Researcher: The target is a GNAT-family acetyltransferase from Actinomycetes, or perhaps one domain of it. Here are the two sequences we start from.

Target: MPSARAVLQRYADMRAADTGSLHGIWLDGKLVGGVLFLNFDAENANCEVGCWLEPAGTGRGLVTRAMRILIDWAVDVRGIHRVEWIAASGNRPSLNVARRLGMSRDGVQRERYPHRGVRHDLEIWSVLAPEWRAARARSARDDH

Starting nanobody: EVQLVESGGGLVQAGGSLRLSCVASGISLRFHVLAWYRQPPGNERDWVATIVRRNTLYADSVKGRFTVSRDNAKNTLYLQMNSLEPEDTATYYCWDHFDKIWGQGTLVTVSS

Co-folded model of the target and the binder:
């Protein structure tokens, strides 16, 4: 596994190369998904993150690992305080990622998103920088 | 019913340019994860470019030559292809990850 420094450096290099905030997830040389900032409010230190994953990349924890890198950078380098995750109530895989990232559900926007004749509820999940740092510190101890 | 329809393919000399379009019907593409793939003759479908809102990602083989964009008012995804090479010869497909649908493809042939 790359070291924490190597991961942060690779992250900064991707930003410096003007690749935007969309980061690919690669498995065996093929693109199988991505993680990104859907909104980044540096002034108020808030951001929204999102992801997608092709079927070939499922079941391997790839989104969760990539998202930890993204959130670490947001919190440690850019000083983000609040990270949001928004997904439809019926999108269980997405909501499970939010839960694995240690996020808390702030609320539900009832029937917020119309798609194909159905109006979906959107759940708003978030994690705050102190919570993120504390959870990360616990995980580092438990891994050893 | 949701459909994606590609157009703009054709025959072009090496060094030339083409602009491909992918028009969606039955859904709005706004906020969707959209991509271009290509399938060279006799080969597997290869990823070309992805766009999510204003963020883009490109395959190394096309970086600097191809630009993906979208026009939300026209519900259309674009691929501007410059400095075309014979190796770019392929059927080009658009992909909507959210709805899991492919277009039918548009053939691009680049002659030397």
């Amino acid at each position: 596994m790359p070291s924490a420094r190597a991961v942060l450096q690779r992250y900064a290099d991707m930003r410096a190369a003007d690749t935007g905030s969309l980061h690919g997830i690669w498995l065996d040389g093929k693109l199988v998904g991505g993680v990104l900032f859907l909104n980044f409010d540096a002034e108020n230190a808030n951001c929204e993150v999102g992801c997608w994953l092709e079927p070939a990349g499922t079941g391997r924890g790839l989104v969760t690992r990539a998202m930890r890198i993204l959130i670490d950078w947001a919190v440690d380098v850019r000083g983000i305080h609040r990270v949001e995750w928004i997904a439809a109530s019926g999108n269980r895989p997405s909501l499970n990622v939010a839960r694995r990232l240690g996020m808390s559900r702030d609320g539900v926007q009832r029937e917020r998103y119309p798609h194909r004749g159905v109006r979906h509820d959107l759940e708003i999940w978030s994690v705050l920088a102190p919570e993120w740092r504390a959870a990360r510190a616990r995980s580092a101890r438990d891994d050893h | 019913e949701v459909q994606l329809v590609e157009s703009g393919g054709g025959l072009v000399q090496a060094g030339g340019s083409l602009r491909l379009s992918c028009v969606a019907s039955g859904i709005s593409l706004r906020f969707h994860v959209l991509a271009w793939y290509r399938q060279p003759p006799g080969n597997e479908r290869d990823w070309v470019a992805t766009i999510v809102r204003r963020n883009t990602l490109y395959a190394d083989s096309v970086k600097g030559r191809f630009t993906v964009s979208r026009d939300n008012a026209k519900n259309t995804l674009y691929l501007q292809m410059n400095s075309l090479e014979p190796e770019d010869t392929a059927t080009y497909y658009c992909w909507d990850h959210f709805d899991k649908i492919w277009g039918q493809g548009t053939l691009v042939t680049v002659s030397s």

Residues are numbered sequentially along each chain. Where does the nanobody sit?

Modeller: On a mostly greasy face of the target, built from strand residues L22, W26, L31, L36, L38, W52 and L53, with charged K30, E54 and R116 around it. The binder's CDR2 covers much of the greasy part: T50, V52 and L57 rest against it, and R53 reaches the backbone of the target's L38. V33 in CDR1 touches W52. In CDR3, H97 meets W52, L53 and E54, while D99 pairs with R116. No measured affinities stand behind any of this: the structures and the binding outcomes alike are computed.

Researcher: Step 1 is H97R + F98N, two neighbours in CDR3. If both were adopted, would they be worth keeping?

Modeller: H97 lies against the target's W52 and E54 and hydrogen-bonds to the backbone of L53; F98 touches H115. Yes, predicted binding improves, and this becomes the reference. R97 keeps all of H97's contacts and adds a salt bridge to E54, while N98 touches nothing steadily. The new charge pairing probably helps, though the two changes aren't separated.

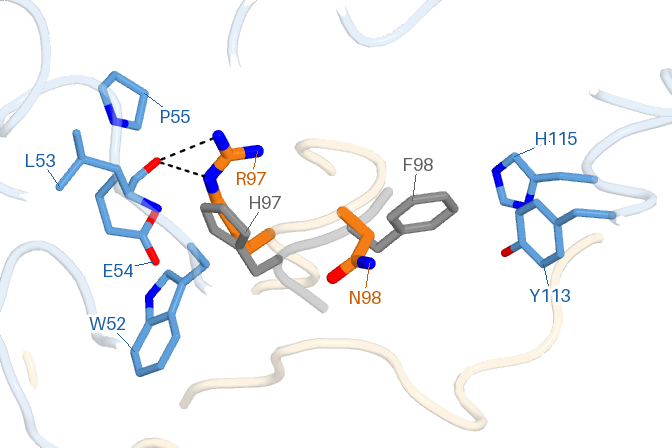
H97R + F98N, with the old side chains in gray, the new ones in orange and target residues including W52, L53, E54 and H115 in blue. In every panel, a dashed line is a polar contact in that particular model; only those that persist from model to model count as bonds in the text.

Researcher: Step 2 is V33M + L57V, in CDR1 and CDR2. Does the pair make the binder stickier?

Modeller: V33 touches the target's W52, and L57 nestles among A17, L22 and L31. No, it is predicted to be much less sticky, so the reference stays. The binder shifts on the target. M33 reaches L36 as well as W52, but V57 keeps only L22, and W47 and T50 lose their tryptophan contacts. The new contacts with Y113 and R112 apparently don't make up for that. Which change is to blame is open.

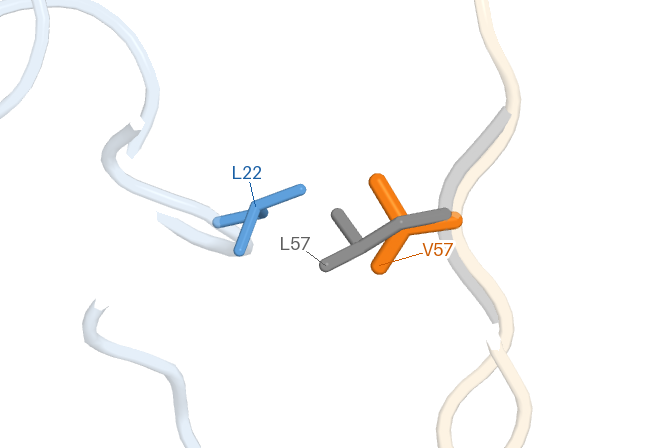
L57V from the paired change, shown beside the target's L22.

Researcher: Step 3 is L57Y alone. Verdict?

Modeller: L57 still sits among the target's A17, L22 and L31. Detrimental, by a wide margin in the predictions; the reference is unchanged. The model finds no placement it trusts, so there are no new contacts to read. Tyrosine is bulkier and carries a polar hydroxyl, and either could suit this greasy spot poorly.

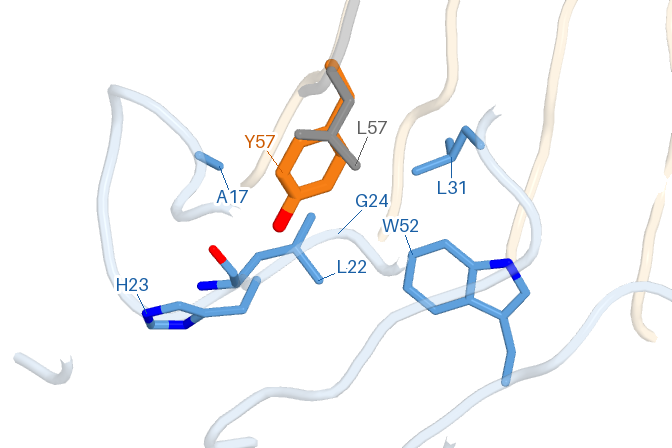
L57Y, shown among target residues including A17, L22, L31 and W52.

Researcher: Step 4 is R97K, which keeps the positive charge in CDR3. Does the variant show enhanced affinity over the reference?

Modeller: R97 has its salt bridge to the target's E54, its hydrogen bond to the backbone of L53, and contact with W52. No, predicted affinity is greatly diminished, and R97 stays. The binding pose is no longer reliable. Since lysine has the same charge, charge alone is apparently not enough here.

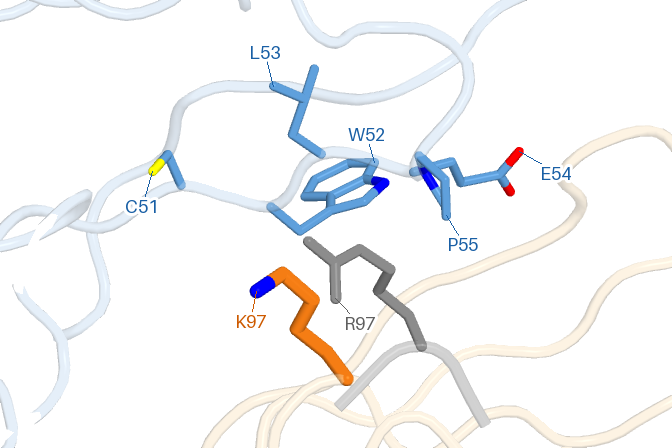
R97K, shown near the target's W52, L53 and E54.

Researcher: Step 5 is V33T + L57I + Y58L. What does the trio do to the interaction?

Modeller: V33 touches the target's W52, L57 touches A17, L22 and L31, and Y58 has no steady contact. The trio is predicted to loosen the interaction severely, so the reference stands. Again no dependable pose emerges. Threonine puts a polar group where V33 met an aromatic ring, which may hurt, but three changes together can't be untangled.

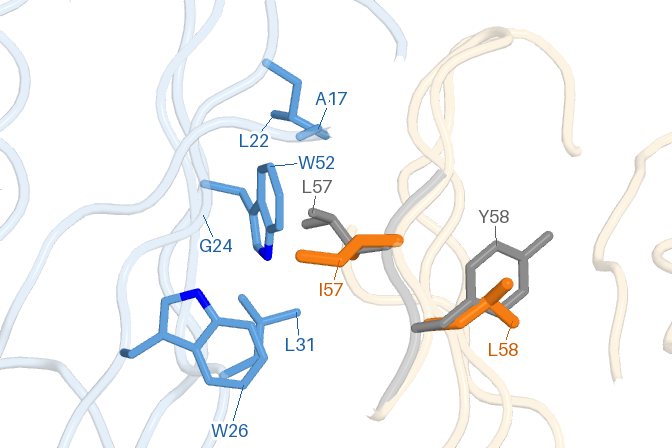
L57I + Y58L from the triple change, shown near target residues including A17, L22, L31 and W52.

Researcher: Step 6 is V33L + V52A: one side chain grows, the other shrinks. Worth keeping?

Modeller: V33 touches the target's W52; V52, in CDR2, touches both L36 and W52. No, predicted binding declines sharply, and the reference holds. The binder moves: L33 now meets L36, and A52 meets L38. R53 gains a salt bridge to E48, yet positions 33, 50 and 52 all lose W52. Losing that shared aromatic contact is a plausible cause, with the blame undivided.

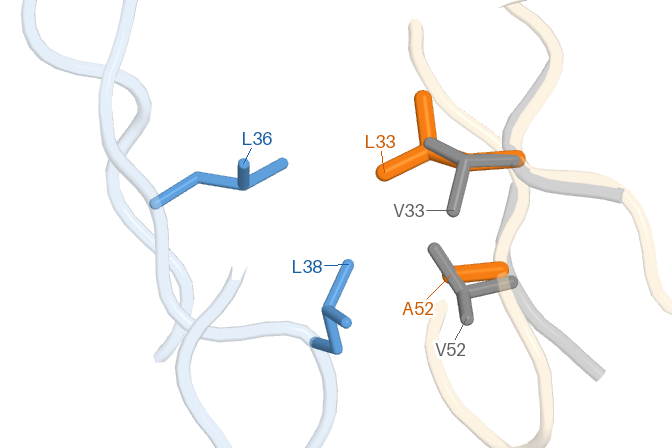
V33L + V52A, shown beside the target's L36 and L38.

Researcher: Step 7 is R53E + R97A, so two arginines go. Is the result stickier?

Modeller: R53 lies along the target's L38, and R97 holds E54, W52 and the backbone of L53. No, the model expects it to be far less sticky; both arginines stay. It gives no convincing pose. Alanine can't form the salt bridge to E54, which probably matters, but R53E could be just as harmful.

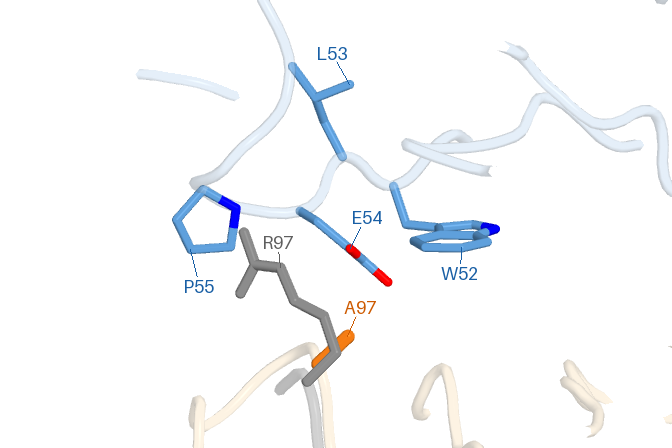
R97A from the paired change, shown near the target's W52, L53 and E54.

Researcher: Step 8 is N55F, in CDR2. Verdict?

Modeller: N55 touches only the target's L22. Beneficial, on the predictions, and F55 enters the reference. The phenyl ring reaches S21, L22 and L36. A large, nonpolar side chain likely suits this leucine-lined surface better than a polar amide, and here the change stands alone.

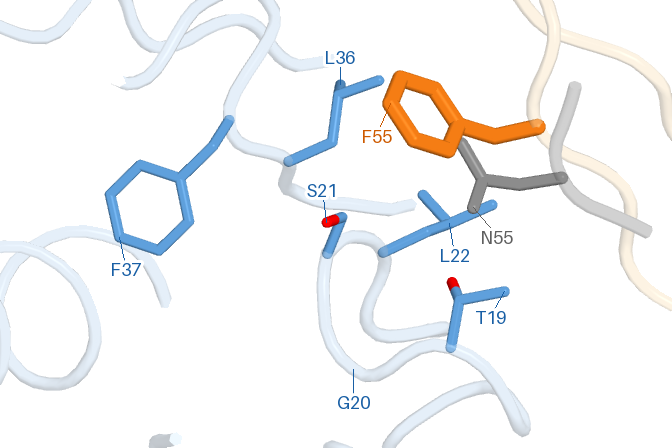
N55F, shown among target residues including S21, L22 and L36.

Researcher: Step 9 is F31N + R54Q + R97H, the last of which restores the starting residue at 97. Is affinity enhanced over the reference?

Modeller: F31 and R54 only graze the target, at Y113 and L38. R97 touches L53 and E54 and bonds to the backbone of L53. Yes, predicted affinity is enhanced, and all three changes carry forward. N31 and Q54 make no steady contact; H97 touches W52 and hydrogen-bonds to E54. Elsewhere, the binder's D46 gains a salt bridge to K30, while H32 loses its bond to Y113. That new charge pair may contribute, but no single change can claim the gain.

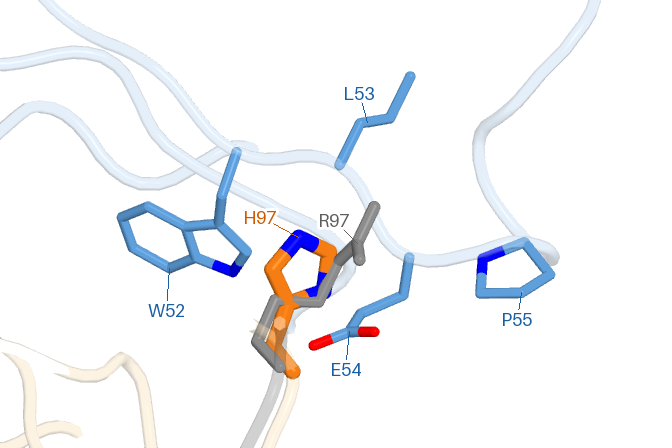
R97H from the triple change, shown near the target's W52, L53 and E54.

Researcher: Step 10 is V52A + Q54R, with the second undoing part of step 9. What happens to the interaction?

Modeller: V52 now touches the target's L22 and W52; Q54 touches nothing steadily. The interaction is predicted to loosen drastically, so V52 and Q54 remain. No pose can be relied on. Alanine offers less greasy surface to L22 and W52, a likely handicap, although Q54R isn't ruled out.

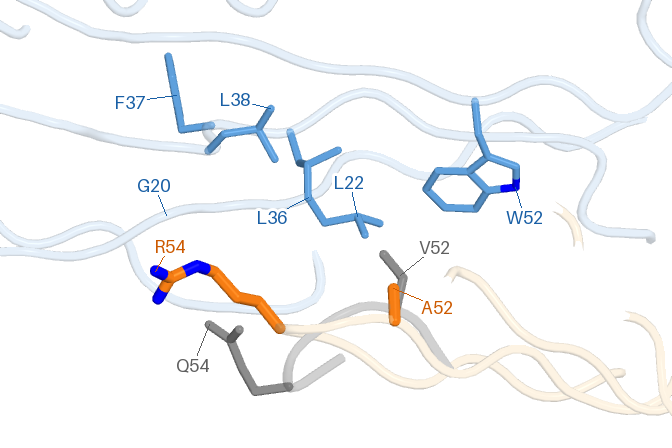
V52A + Q54R, shown among target residues including L22, L36, L38 and W52.

Researcher: Step 11 is L57V, this time by itself. Worth keeping?

Modeller: L57 now touches the target's L22 and L31. Not especially; predicted binding barely changes, and the reference keeps L57. V57 trades L22 for W26 and holds on to L31. Valine is smaller but still nonpolar, which probably explains why it is tolerated.

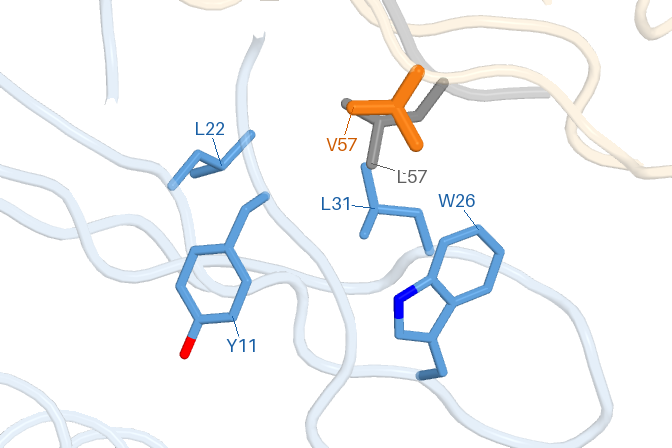
L57V on its own, shown near the target's L22, W26 and L31.

Researcher: Step 12 is L57T. Stickier?

Modeller: The starting contacts are the same, the target's L22 and L31. No, it is predicted to be much less sticky, and L57 stays. The pose can't be trusted. Threonine is close to valine in size but has a hydroxyl, so polarity is the likelier problem.

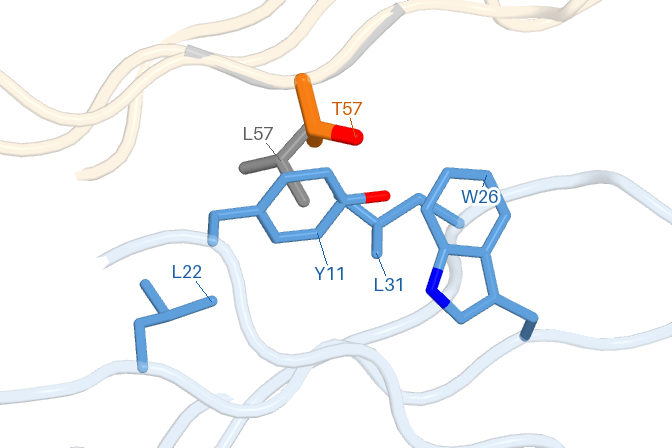
L57T, shown near the target's L22, W26 and L31.

Researcher: Step 13 is V33E. Verdict?

Modeller: V33 rests on the target's W52. Strongly detrimental, according to the model; V33 stays. No credible pose comes back. A charged side chain is probably a poor replacement for a greasy one against that aromatic ring.

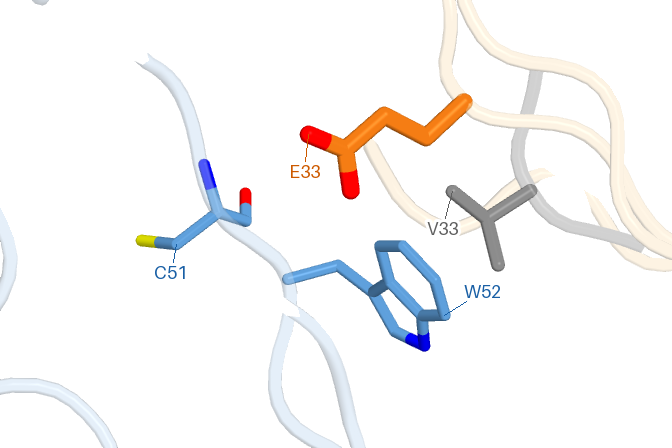
V33E, shown beside the target's C51 and W52.

Researcher: Step 14 is R53T. Does it bring higher affinity than the reference?

Modeller: R53's side chain hydrogen-bonds to the backbone of the target's L38 and lies against that residue. No, predicted affinity is far lower, and R53 is retained. The model can't place this variant with confidence. Threonine is much shorter and probably can't keep both contacts.

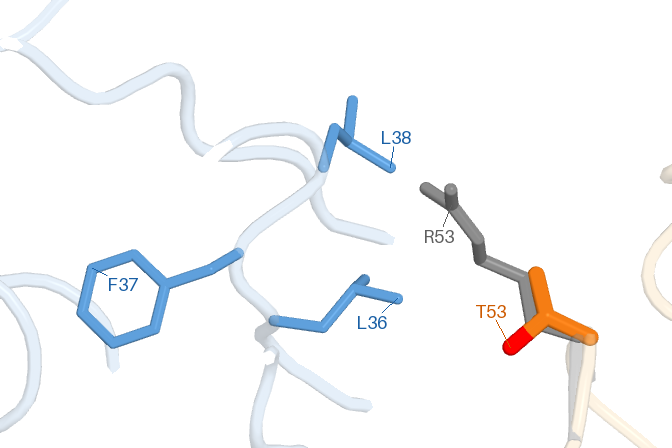
R53T, shown beside the target's L36, F37 and L38.

Researcher: Step 15 is T50W + F55Y, both in CDR2. What does the pair do to the interaction?

Modeller: T50 touches the target's L31; F55 touches S21 and L22. The pair is predicted to loosen the interaction, though not to wreck it, and the reference stands. W50 reaches L31, W52 and E54, and Y55 adds L36. But D46 loses its salt bridge to K30, and W47 lets go of K30 too. That loss may outweigh the added contact; the two changes can't be judged separately.

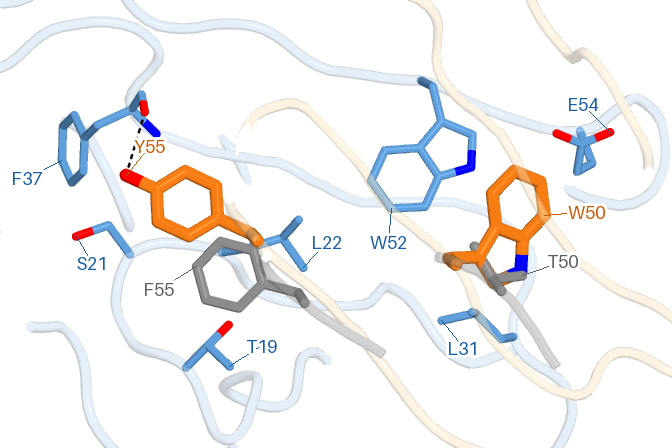
T50W + F55Y, shown among target residues including L22, L31, W52 and E54.

Researcher: Step 16 is L57W. Worth keeping?

Modeller: L57 touches the target's L22 and L31. No, predicted binding declines, and L57 stays. W57 keeps both leucines and adds W26, so the contacts don't explain the drop. Its bulk may strain the fit.

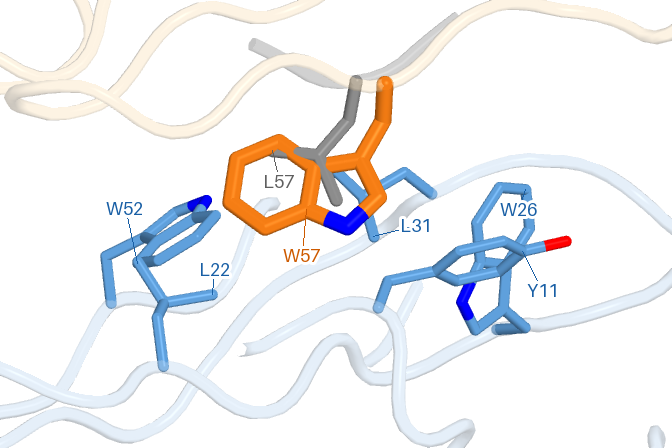
L57W, shown near the target's L22, W26, L31 and W52.

Researcher: Which design comes out on top overall?

Modeller: The one from step 9, predicted to bind far better than the start. It differs by F31N, R54Q, N55F and F98N.

Final nanobody: EVQLVESGGGLVQAGGSLRLSCVASGISLRNHVLAWYRQPPGNERDWVATIVRQFTLYADSVKGRFTVSRDNAKNTLYLQMNSLEPEDTATYYCWDHNDKIWGQGTLVTVSS

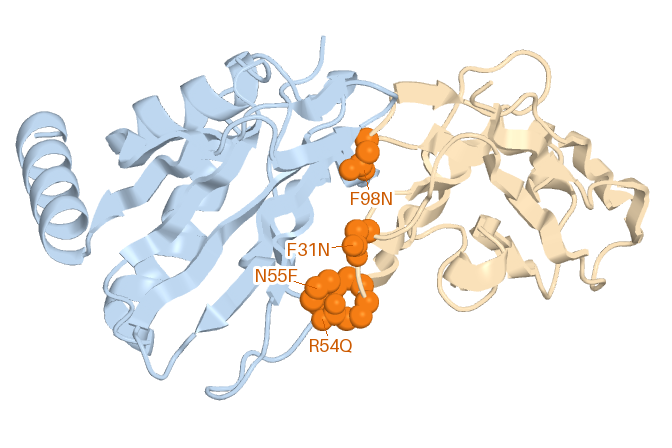
The whole final complex, with the target in pale blue, the binder in pale orange and the side chains that differ from the start as orange spheres.

Researcher: So what does this target want from a binder?

Modeller: The predictions favor a greasy CDR2 surface with a few well-placed polar contacts around it. At 57, facing the target's L22 and L31, leucine or valine serves; threonine, tyrosine and tryptophan all cost binding. At 55, phenylalanine beats asparagine. Valine at 33 and 52 meets W52. Glutamate at 33 fails alone, while the other replacements at 33, and alanine at 52, failed only in company, so the case against them is weaker.

R53 should stay long enough to reach the backbone of L38; threonine isn't. At 97, the side chain should engage E54 and W52: arginine and histidine both appear in improved designs, always alongside other changes, while lysine fails alone. D46 facing K30 and D99 facing R116 supply opposite charges, though neither was varied. Avoid polar or oversized side chains at 57, charge against W52, and extra bulk at 50 and 55 that might cost the K30 contacts, a caution resting on one paired change.